# Side-chain swaps in a minibinder against a Saccharopolyspora FMN reductase-like protein

The target was an NADPH-dependent FMN reductase-like domain-containing protein from Saccharopolyspora.

Target sequence: MAEFAVLTGHLDRRSRPGAISRTLAAELRDRGAEVTEIAVGALPHSTLMARDHRHPAVLRTQRVLTGVEAAAVVLPRYEPHGSAPLRSWLAMLPAEALRGKSVLPLGLGTVRSQATGLGAQLCSGIALPPVFLYDDWFAPDRDWEPNSRAFALLRQAAAALAASALPESAAA

Starting minibinder sequence: MKEIKKVIKDFLDKAKKLNKKELKKEADKAFNEIIKIAKEALKEKGFSEAEIEDISYALEELLFEFFSLHIMRKK

The two are predicted to dock like this:
Amino acid sequence: MAEFAVLTGHLDRRSRPGAISRTLAAELRDRGAEVTEIAVGALPHSTLMARDHRHPAVLRTQRVLTGVEAAAVVLPRYEPHGSAPLRSWLAMLPAEALRGKSVLPLGLGTVRSQATGLGAQLCSGIALPPVFLYDDWFAPDRDWEPNSRAFALLRQAAAALAASALPESAAA
Amino acid sequence: MKEIKKVIKDFLDKAKKLNKKELKKEADKAFNEIIKIAKEALKEKGFSEAEIEDISYALEELLFEFFSLHIMRKK
Repeated sequence: MAEFAVLTGHLDRRSRPGAISRTLAAELRDRGAEVTEIAVGALPHSTLMARDHRHPAVLRTQRVLTGVEAAAVVLPRYEPHGSAPLRSWLAMLPAEALRGKSVLPLGLGTVRSQATGLGAQLCSGIALPPVFLYDDWFAPDRDWEPNSRAFALLRQAAAALAASALPESAAA
Repeated sequence: MKEIKKVIKDFLDKAKKLNKKELKKEADKAFNEIIKIAKEALKEKGFSEAEIEDISYALEELLFEFFSLHIMRKK
């Protein structure tokens, strides 16, 4: 059974990044995977600010990421290098944690040109082609439910991430 | 916005007195309180949920850097 992580840098799970994370996770779970959603922004901000790598929540979440086969990172609002909480959390990772693992960047914004450079230099993993979603594809009155186009892209993203974790993806 | 000024002012006064461990707790409280105040004010002004989310993200970035500066300077 393949294990994945989905990282968000924001506290509020009732947000567009939260909706992306839970939809992608559900699609991966439908494929038989185990998925952990890591909302880095839900960790104590002062712990992240101080780079307190020994804090139990930091250790627990980083242990999860170190154990997965591949990861996705939700990067809203045209921030190709992630939110400040996420960057601080990533800076505490062991250098080898994502070595040889695929990382799928998922962007959220208003214009397609904002996808340029998305996820580059974010971490040491193998960056997959990013998936870009538009802000207005999410319904605020239905807990930011993605529309059919966003859902189709997230289903494709799950397939791509799952495929990247198979031994054949590296050789065949 | 005047309420946010009070939260910041109270935090800065505490930063003069508290050690790093104590100040970290006050920073978390102040951070969360400022975000809550800002979101409520934006809602009262008629901003959409999408606009509130966007502005909140920008504010969170600024607050993270502000509080980080004060915590990292403490012993």

All structures and binding outcomes here were computed, and none was tested by experiment.

## The binder's third helix and its neighbours

A50T and L63K on the binder sent predicted binding far below that of the starting sequence, the initial working design. Both sites lay in helix 3, where A50 had made a backbone hydrogen bond to target R16 and L63 had no steady target contact. The variant could not be placed reliably on the target, leaving the responsible swap unknown.

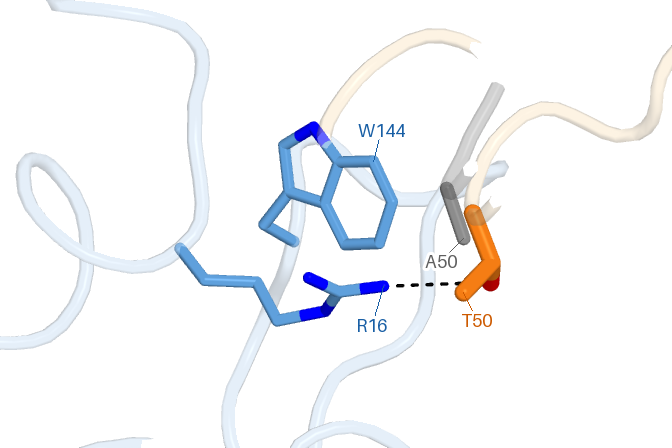
A50T is shown near target R16 and W144, with the old side chain gray, the new one orange and target residues blue. Only one of the repeated predictions is pictured each time, with dashes for its possible hydrogen bonds; the description keeps to bonds found in a majority of the models.

When introduced together, F31L and D54Q were predicted to impair binding severely. In helix 2, F31 had rested against target H45, whereas leucine only grazed H45 and M49. In helix 3, glutamine traded the salt bridges of D54 with target R16 and R77 for a hydrogen bond to target D135. Relief from that nearby like charge apparently did not offset the lost packing and charge pairing.

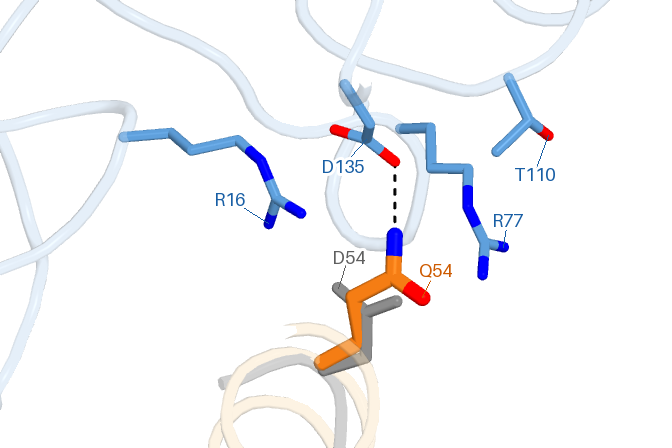
D54Q is shown with target R16, R77 and D135.

Modelling E53D with F64I suggested much poorer binding, and no dependable complex emerged. Binder E53 had packed against target S15 and R16, holding R16 by both a salt bridge and a hydrogen bond to its backbone. Binder F64 had covered target H45, L48, M49, A84 and P85. Aspartate may have lacked the reach for the first task, or isoleucine the flat face for the second.

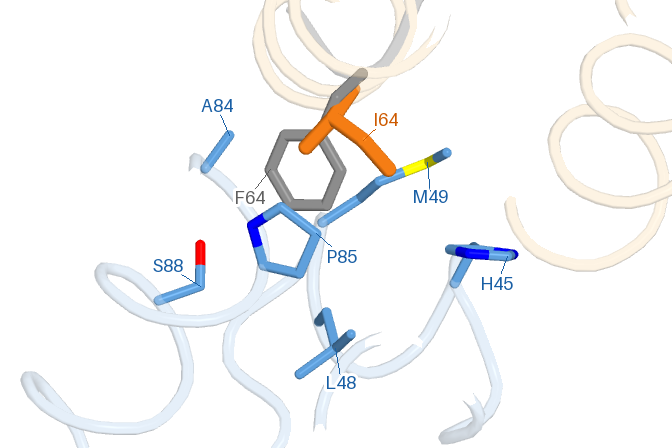
F64I is shown among target H45, L48, M49, A84 and P85.

Our model estimated that K39R with E60T left binding about the same. Lysine and arginine at binder position 39 both only brushed target D12. Threonine at position 60 replaced a marginal contact with target H10 by packing on P85, without evident benefit. Neither swap was retained.

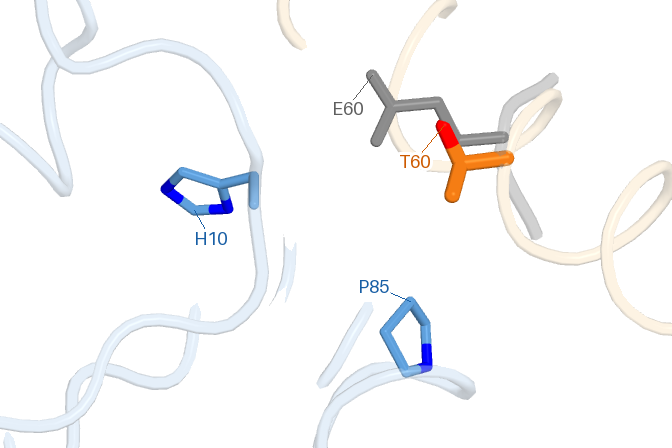
E60T is shown with target H10 and P85.

Predicted binding deteriorated after E61L and S68A. Binder E61 had packed on target S83 and A84 and hydrogen-bonded to the A84 backbone, despite the like charge of target E79 nearby. Leucine packed on E79 and S83 but lost that bond, a plausible cost, while alanine kept the contact of S68 with target M49. Elsewhere, binder K24 and D28 lost hydrogen bonds to target S46 and H45, respectively, and binder E49 left target W144.

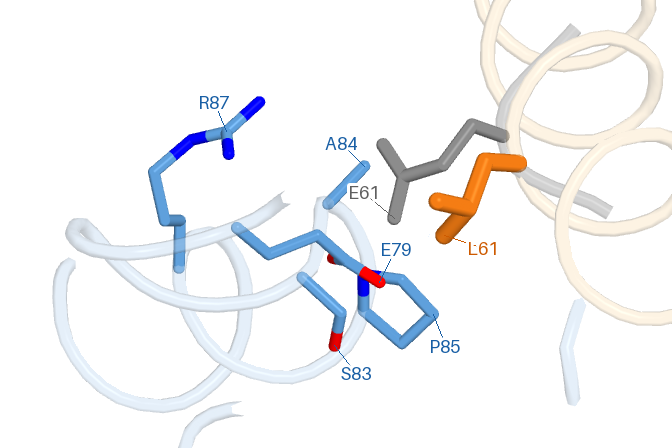
E61L is shown near target E79, S83 and A84.

With E61R and F64I in place, the binder was predicted to fall far short of the working design. Arginine might in principle have paired with target E79, but no credible binding arrangement was found. This second failure involving F64I cast suspicion on isoleucine, although the loss of E61 could also have contributed.

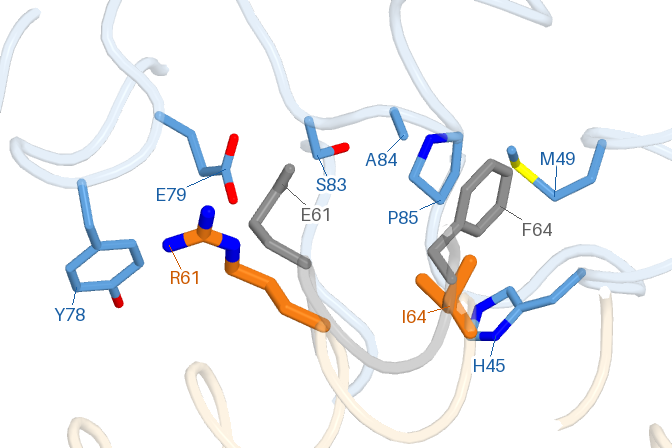
F64I and E61R are shown with target H45, M49, E79, S83, A84 and P85.

## Polar contacts and the margins of the interface

D28N and E60D lowered predicted binding relative to the working design. Binder D28, in helix 2, had hydrogen-bonded to the backbones of target H45 and S46 and to the S46 side chain. Asparagine kept only the H45 bond, perhaps because an amide accepts hydrogen bonds less well than a carboxylate. Aspartate at position 60 merely skimmed target H45 and P85, so the clearer structural loss lay at position 28.

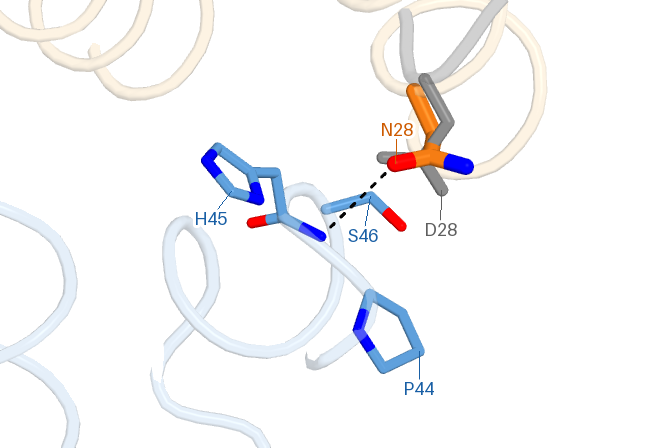
D28N is shown beside target P44, H45 and S46.

Introducing E49Q and E53R greatly impaired predicted binding and left the binder's placement uncertain. Binder E49 had lain against target P140 and W144, and glutamine preserved its size. Arginine at position 53 put a positive charge where glutamate had paired with target R16, making repulsion a reasonable but unproven explanation.

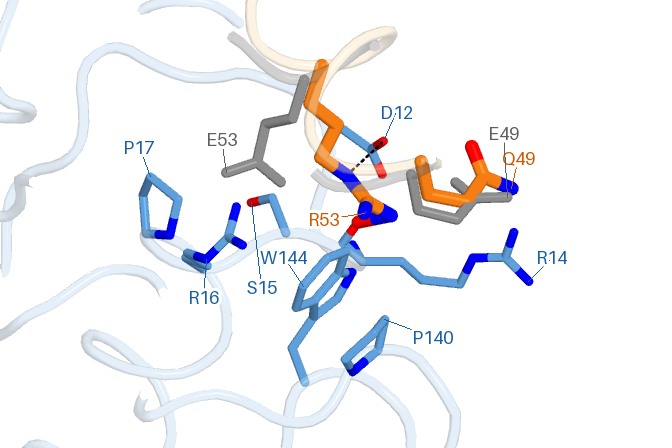
E53R and E49Q are shown with target S15, R16, P140 and W144.

Calculations on A58D with H70F suggested better binding. Neither helix 3 position touched the target steadily before or after, and binder D28 even lost its hydrogen bond to the target H45 backbone. The contacts therefore did not explain the gain. Both swaps entered the working design.

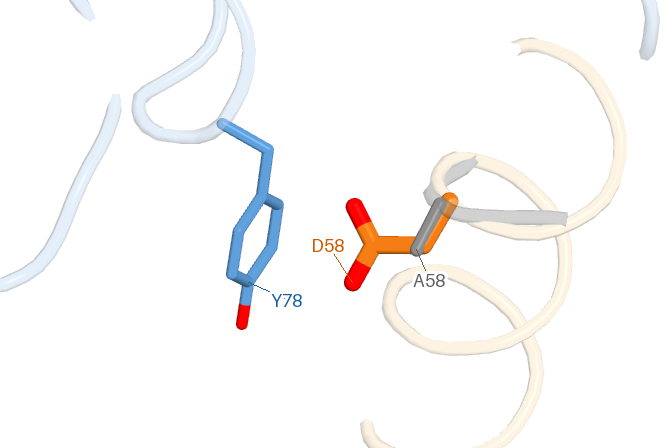
A58D is shown with target Y78.

## The ends of the binding face

Our model estimated that E49P with S68A did not appreciably change binding. Proline, early in helix 3 where its ring is readily accommodated, preserved the packing on target P140 and W144. Alanine still met target M49, and binder D28 regained its bond to target H45. The pair was not kept, but its neutrality pointed to E61L as the likelier liability in the earlier variant containing S68A.

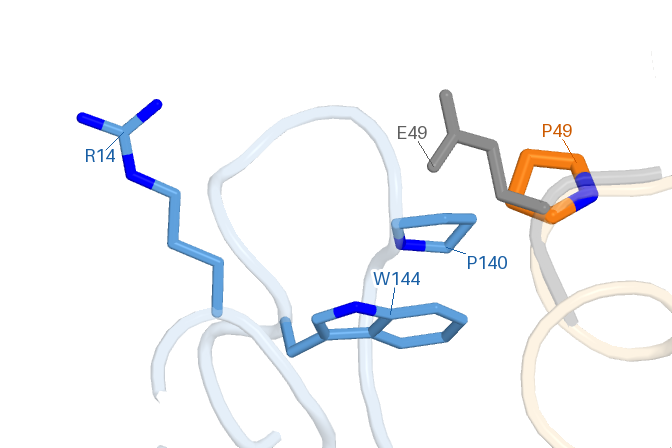
E49P is shown near target P140 and W144.

Predicted binding improved after K24F and E49P. At binder position 24, in helix 2, phenylalanine gave up a salt bridge with target D52, kept the backbone hydrogen bond and packing with target S46, and added packing on target A50. Proline again lay on target P140 and W144. Binder D28 recovered its bond to target H45, while binder I35 and Y57 gained packing on target L11 and P17, respectively. The earlier neutral variant with E49P hinted that the new aromatic ring mattered more, although K24F was never tried alone. Both swaps were carried forward.

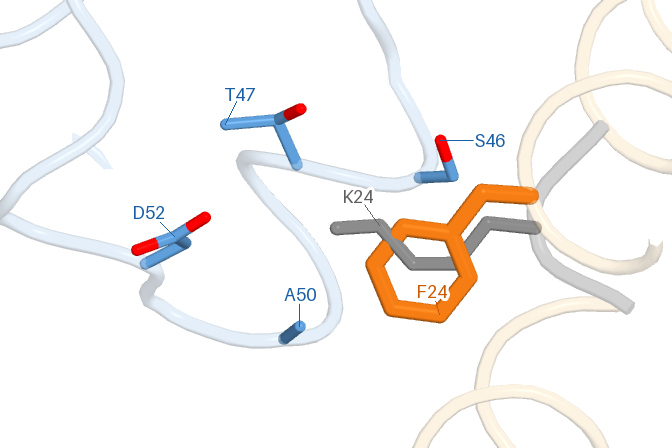
K24F is shown with target S46, A50 and D52.

With F24T and A50E, the binder was predicted to underperform the working design by a wide margin. Threonine still touched target S46 but lost the backbone hydrogen bond and the packing on target A50, and binder D28 lost its hydrogen bonds to target H45 and S46. Glutamate at binder position 50 kept the backbone bond to target R16 and packed on R16 and W144, while binder E65 gained a salt bridge with target R87. These additions apparently could not compensate for the loosening of helix 2.

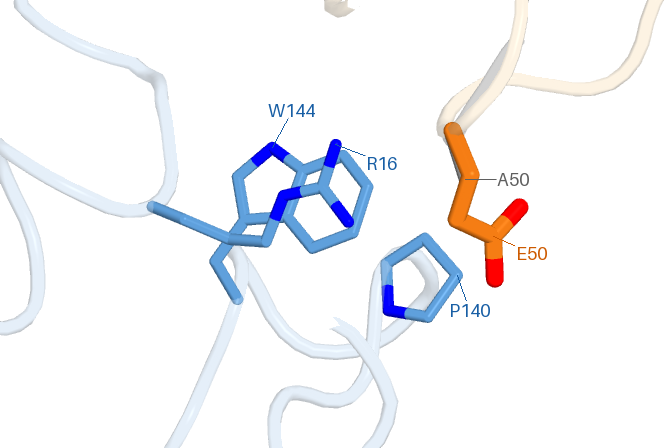
A50E is shown with target R16, P140 and W144.

## The target's M49 patch and R16 site

E53R and F64L drove predicted binding far down, with no trustworthy model of the complex. Binder position 53 again presented a like charge to target R16, while leucine removed the ring that had spanned the patch around target M49 and P85. Either change could have been sufficient.

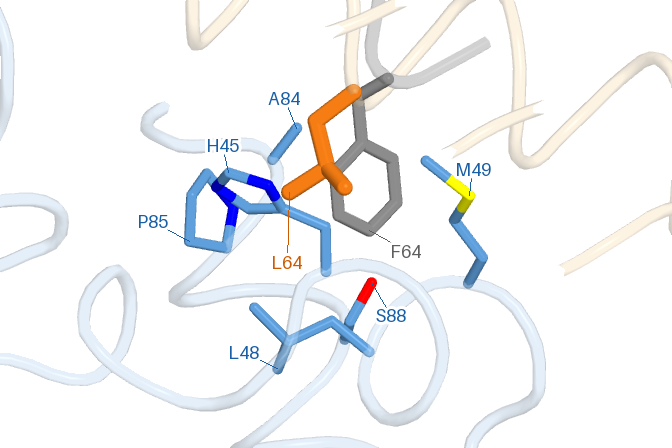
F64L is shown among target H45, L48, M49, A84 and P85.

Placed in helix 3, F67Y and I71R were predicted to weaken binding drastically. Binder F67 had packed on target M49, and I71 on target S46, M49 and A50. No convincing complex was obtained, but adding a hydroxyl and a charge against this largely nonpolar surface may have been costly.

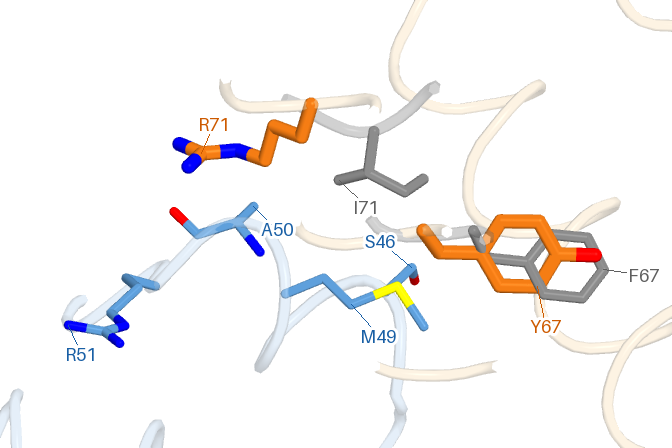
I71R and F67Y, laid onto the earlier design's pose, are shown with target S46, M49, A50 and R51.

Modelling K5R with A50D suggested far poorer binding. Binder position 5, in helix 1, had no steady target contact with either residue. Aspartate at position 50 formed a salt bridge with target R16 and packed on W144, but the backbone hydrogen bond to R16 disappeared. Binder F31, I35 and Y57 also lost packing on target M49, L11 and P17, respectively. The new charge pair may thus have come at the expense of the overall fit.

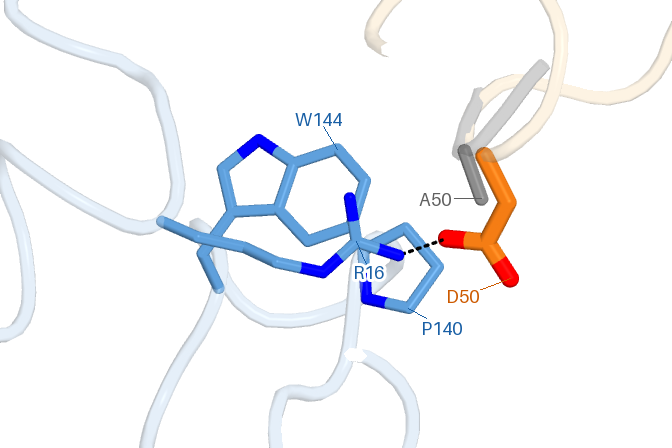
A50D is shown with target R16, P140 and W144.

Our model estimated that K39R with F67H sharply diminished binding, and it could not position the binder with confidence. Binder K39 had by then formed a salt bridge with target D12, so the earlier tolerance of arginine might no longer have applied. Histidine, like tyrosine before it, also made position 67 more polar against target M49, a possible common cause of both failures.

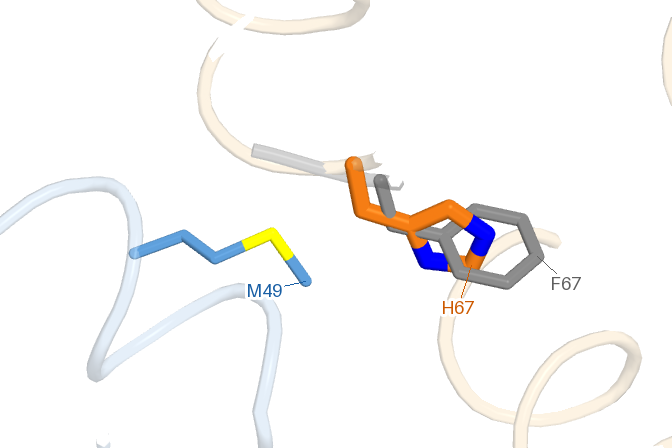
F67H is shown beside target M49.

## Around target H45

Predicted binding remained comparable after A50E and F64H. Histidine kept the packing on target M49, A84 and P85 but not on H45 or L48, and binder N32 gained a hydrogen bond to H45. A flat ring may therefore have suited position 64 better than the branched aliphatic side chains. Glutamate at binder position 50 kept the backbone bond to target R16 and touched W144, and its tolerance here suggested that F24T had been the main liability in their shared variant. The working design was unchanged.

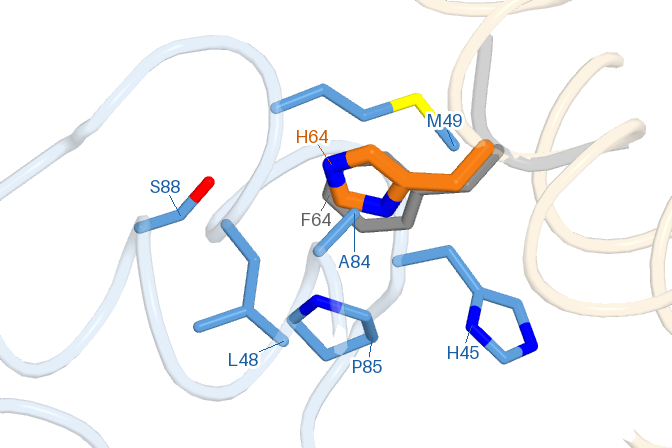
F64H is shown among target H45, L48, M49, A84 and P85.

With N32D and M72K in place, the binder was predicted to outbind the working design. In helix 2, N32 had only grazed target L11 and H45, whereas aspartate hydrogen-bonded to H45, although binder F64 lost its packing on that residue. Position 72 had only slight contact with target M49 before and after. A carboxylate accepting a hydrogen bond from histidine offered a plausible explanation, but the swaps were not separated. Both were retained.

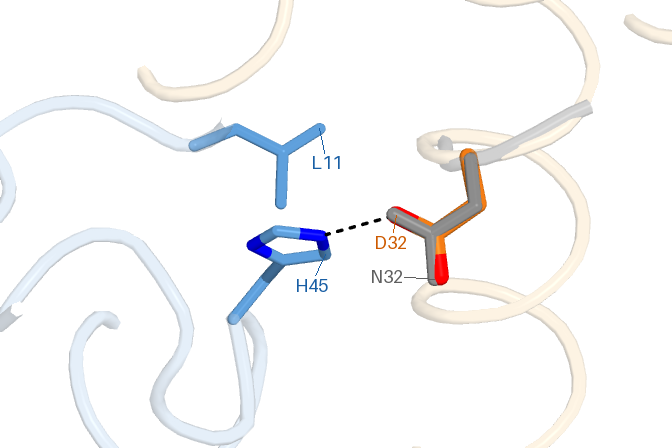
N32D is shown with target L11 and H45.

## What the target wanted from a binder

The best design combined K24F, N32D, E49P, A58D, H70F and M72K. It had a confidently modelled interface and was predicted to bind far better than the start.

Final sequence: MKEIKKVIKDFLDKAKKLNKKELFKEADKAFDEIIKIAKEALKEKGFSPAEIEDISYDLEELLFEFFSLFIKRKK

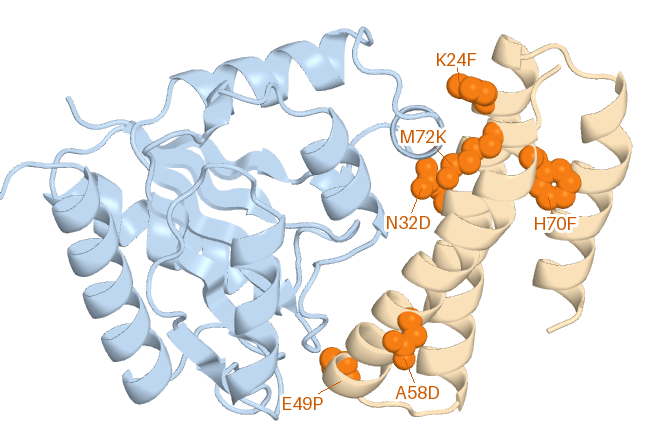
The whole final complex is shown with the target pale blue, the binder pale orange and side chains differing from the start as orange spheres.

Because swaps came in pairs, the preferences at single positions remained inferences. Around target M49, the predictions favored a nonpolar surface built from binder F31, F64, F67 and I71, with F24 extending it over target S46 and A50. Binder position 64 seemed to need a flat ring, and position 68 tolerated serine or alanine. At target H45 and S46, they favored the hydrogen-bond-accepting carboxylates of D28 and D32.

Around target R16 and R77, the predictions favored the acidic binder residues E53 and D54, with alanine or glutamate at position 50 preserving the backbone bond to R16. Proline or glutamate at position 49 covered target P140 and W144. Binder Y57 on target H10, P17 and P76, I35 on L11, K39 at D12, E60 at the L11 backbone and E61 at the A84 backbone completed the interface.

The predictions argued against shortening or reversing the charge of binder E53, neutralizing D28 or D54, replacing E61 with leucine or arginine, and placing threonine or aspartate at position 50. They also disfavored threonine at 24, branched aliphatic residues at 31 or 64, and added polarity at 67 or 71. A new salt bridge did not rescue predicted binding when established packing and backbone hydrogen bonds were lost.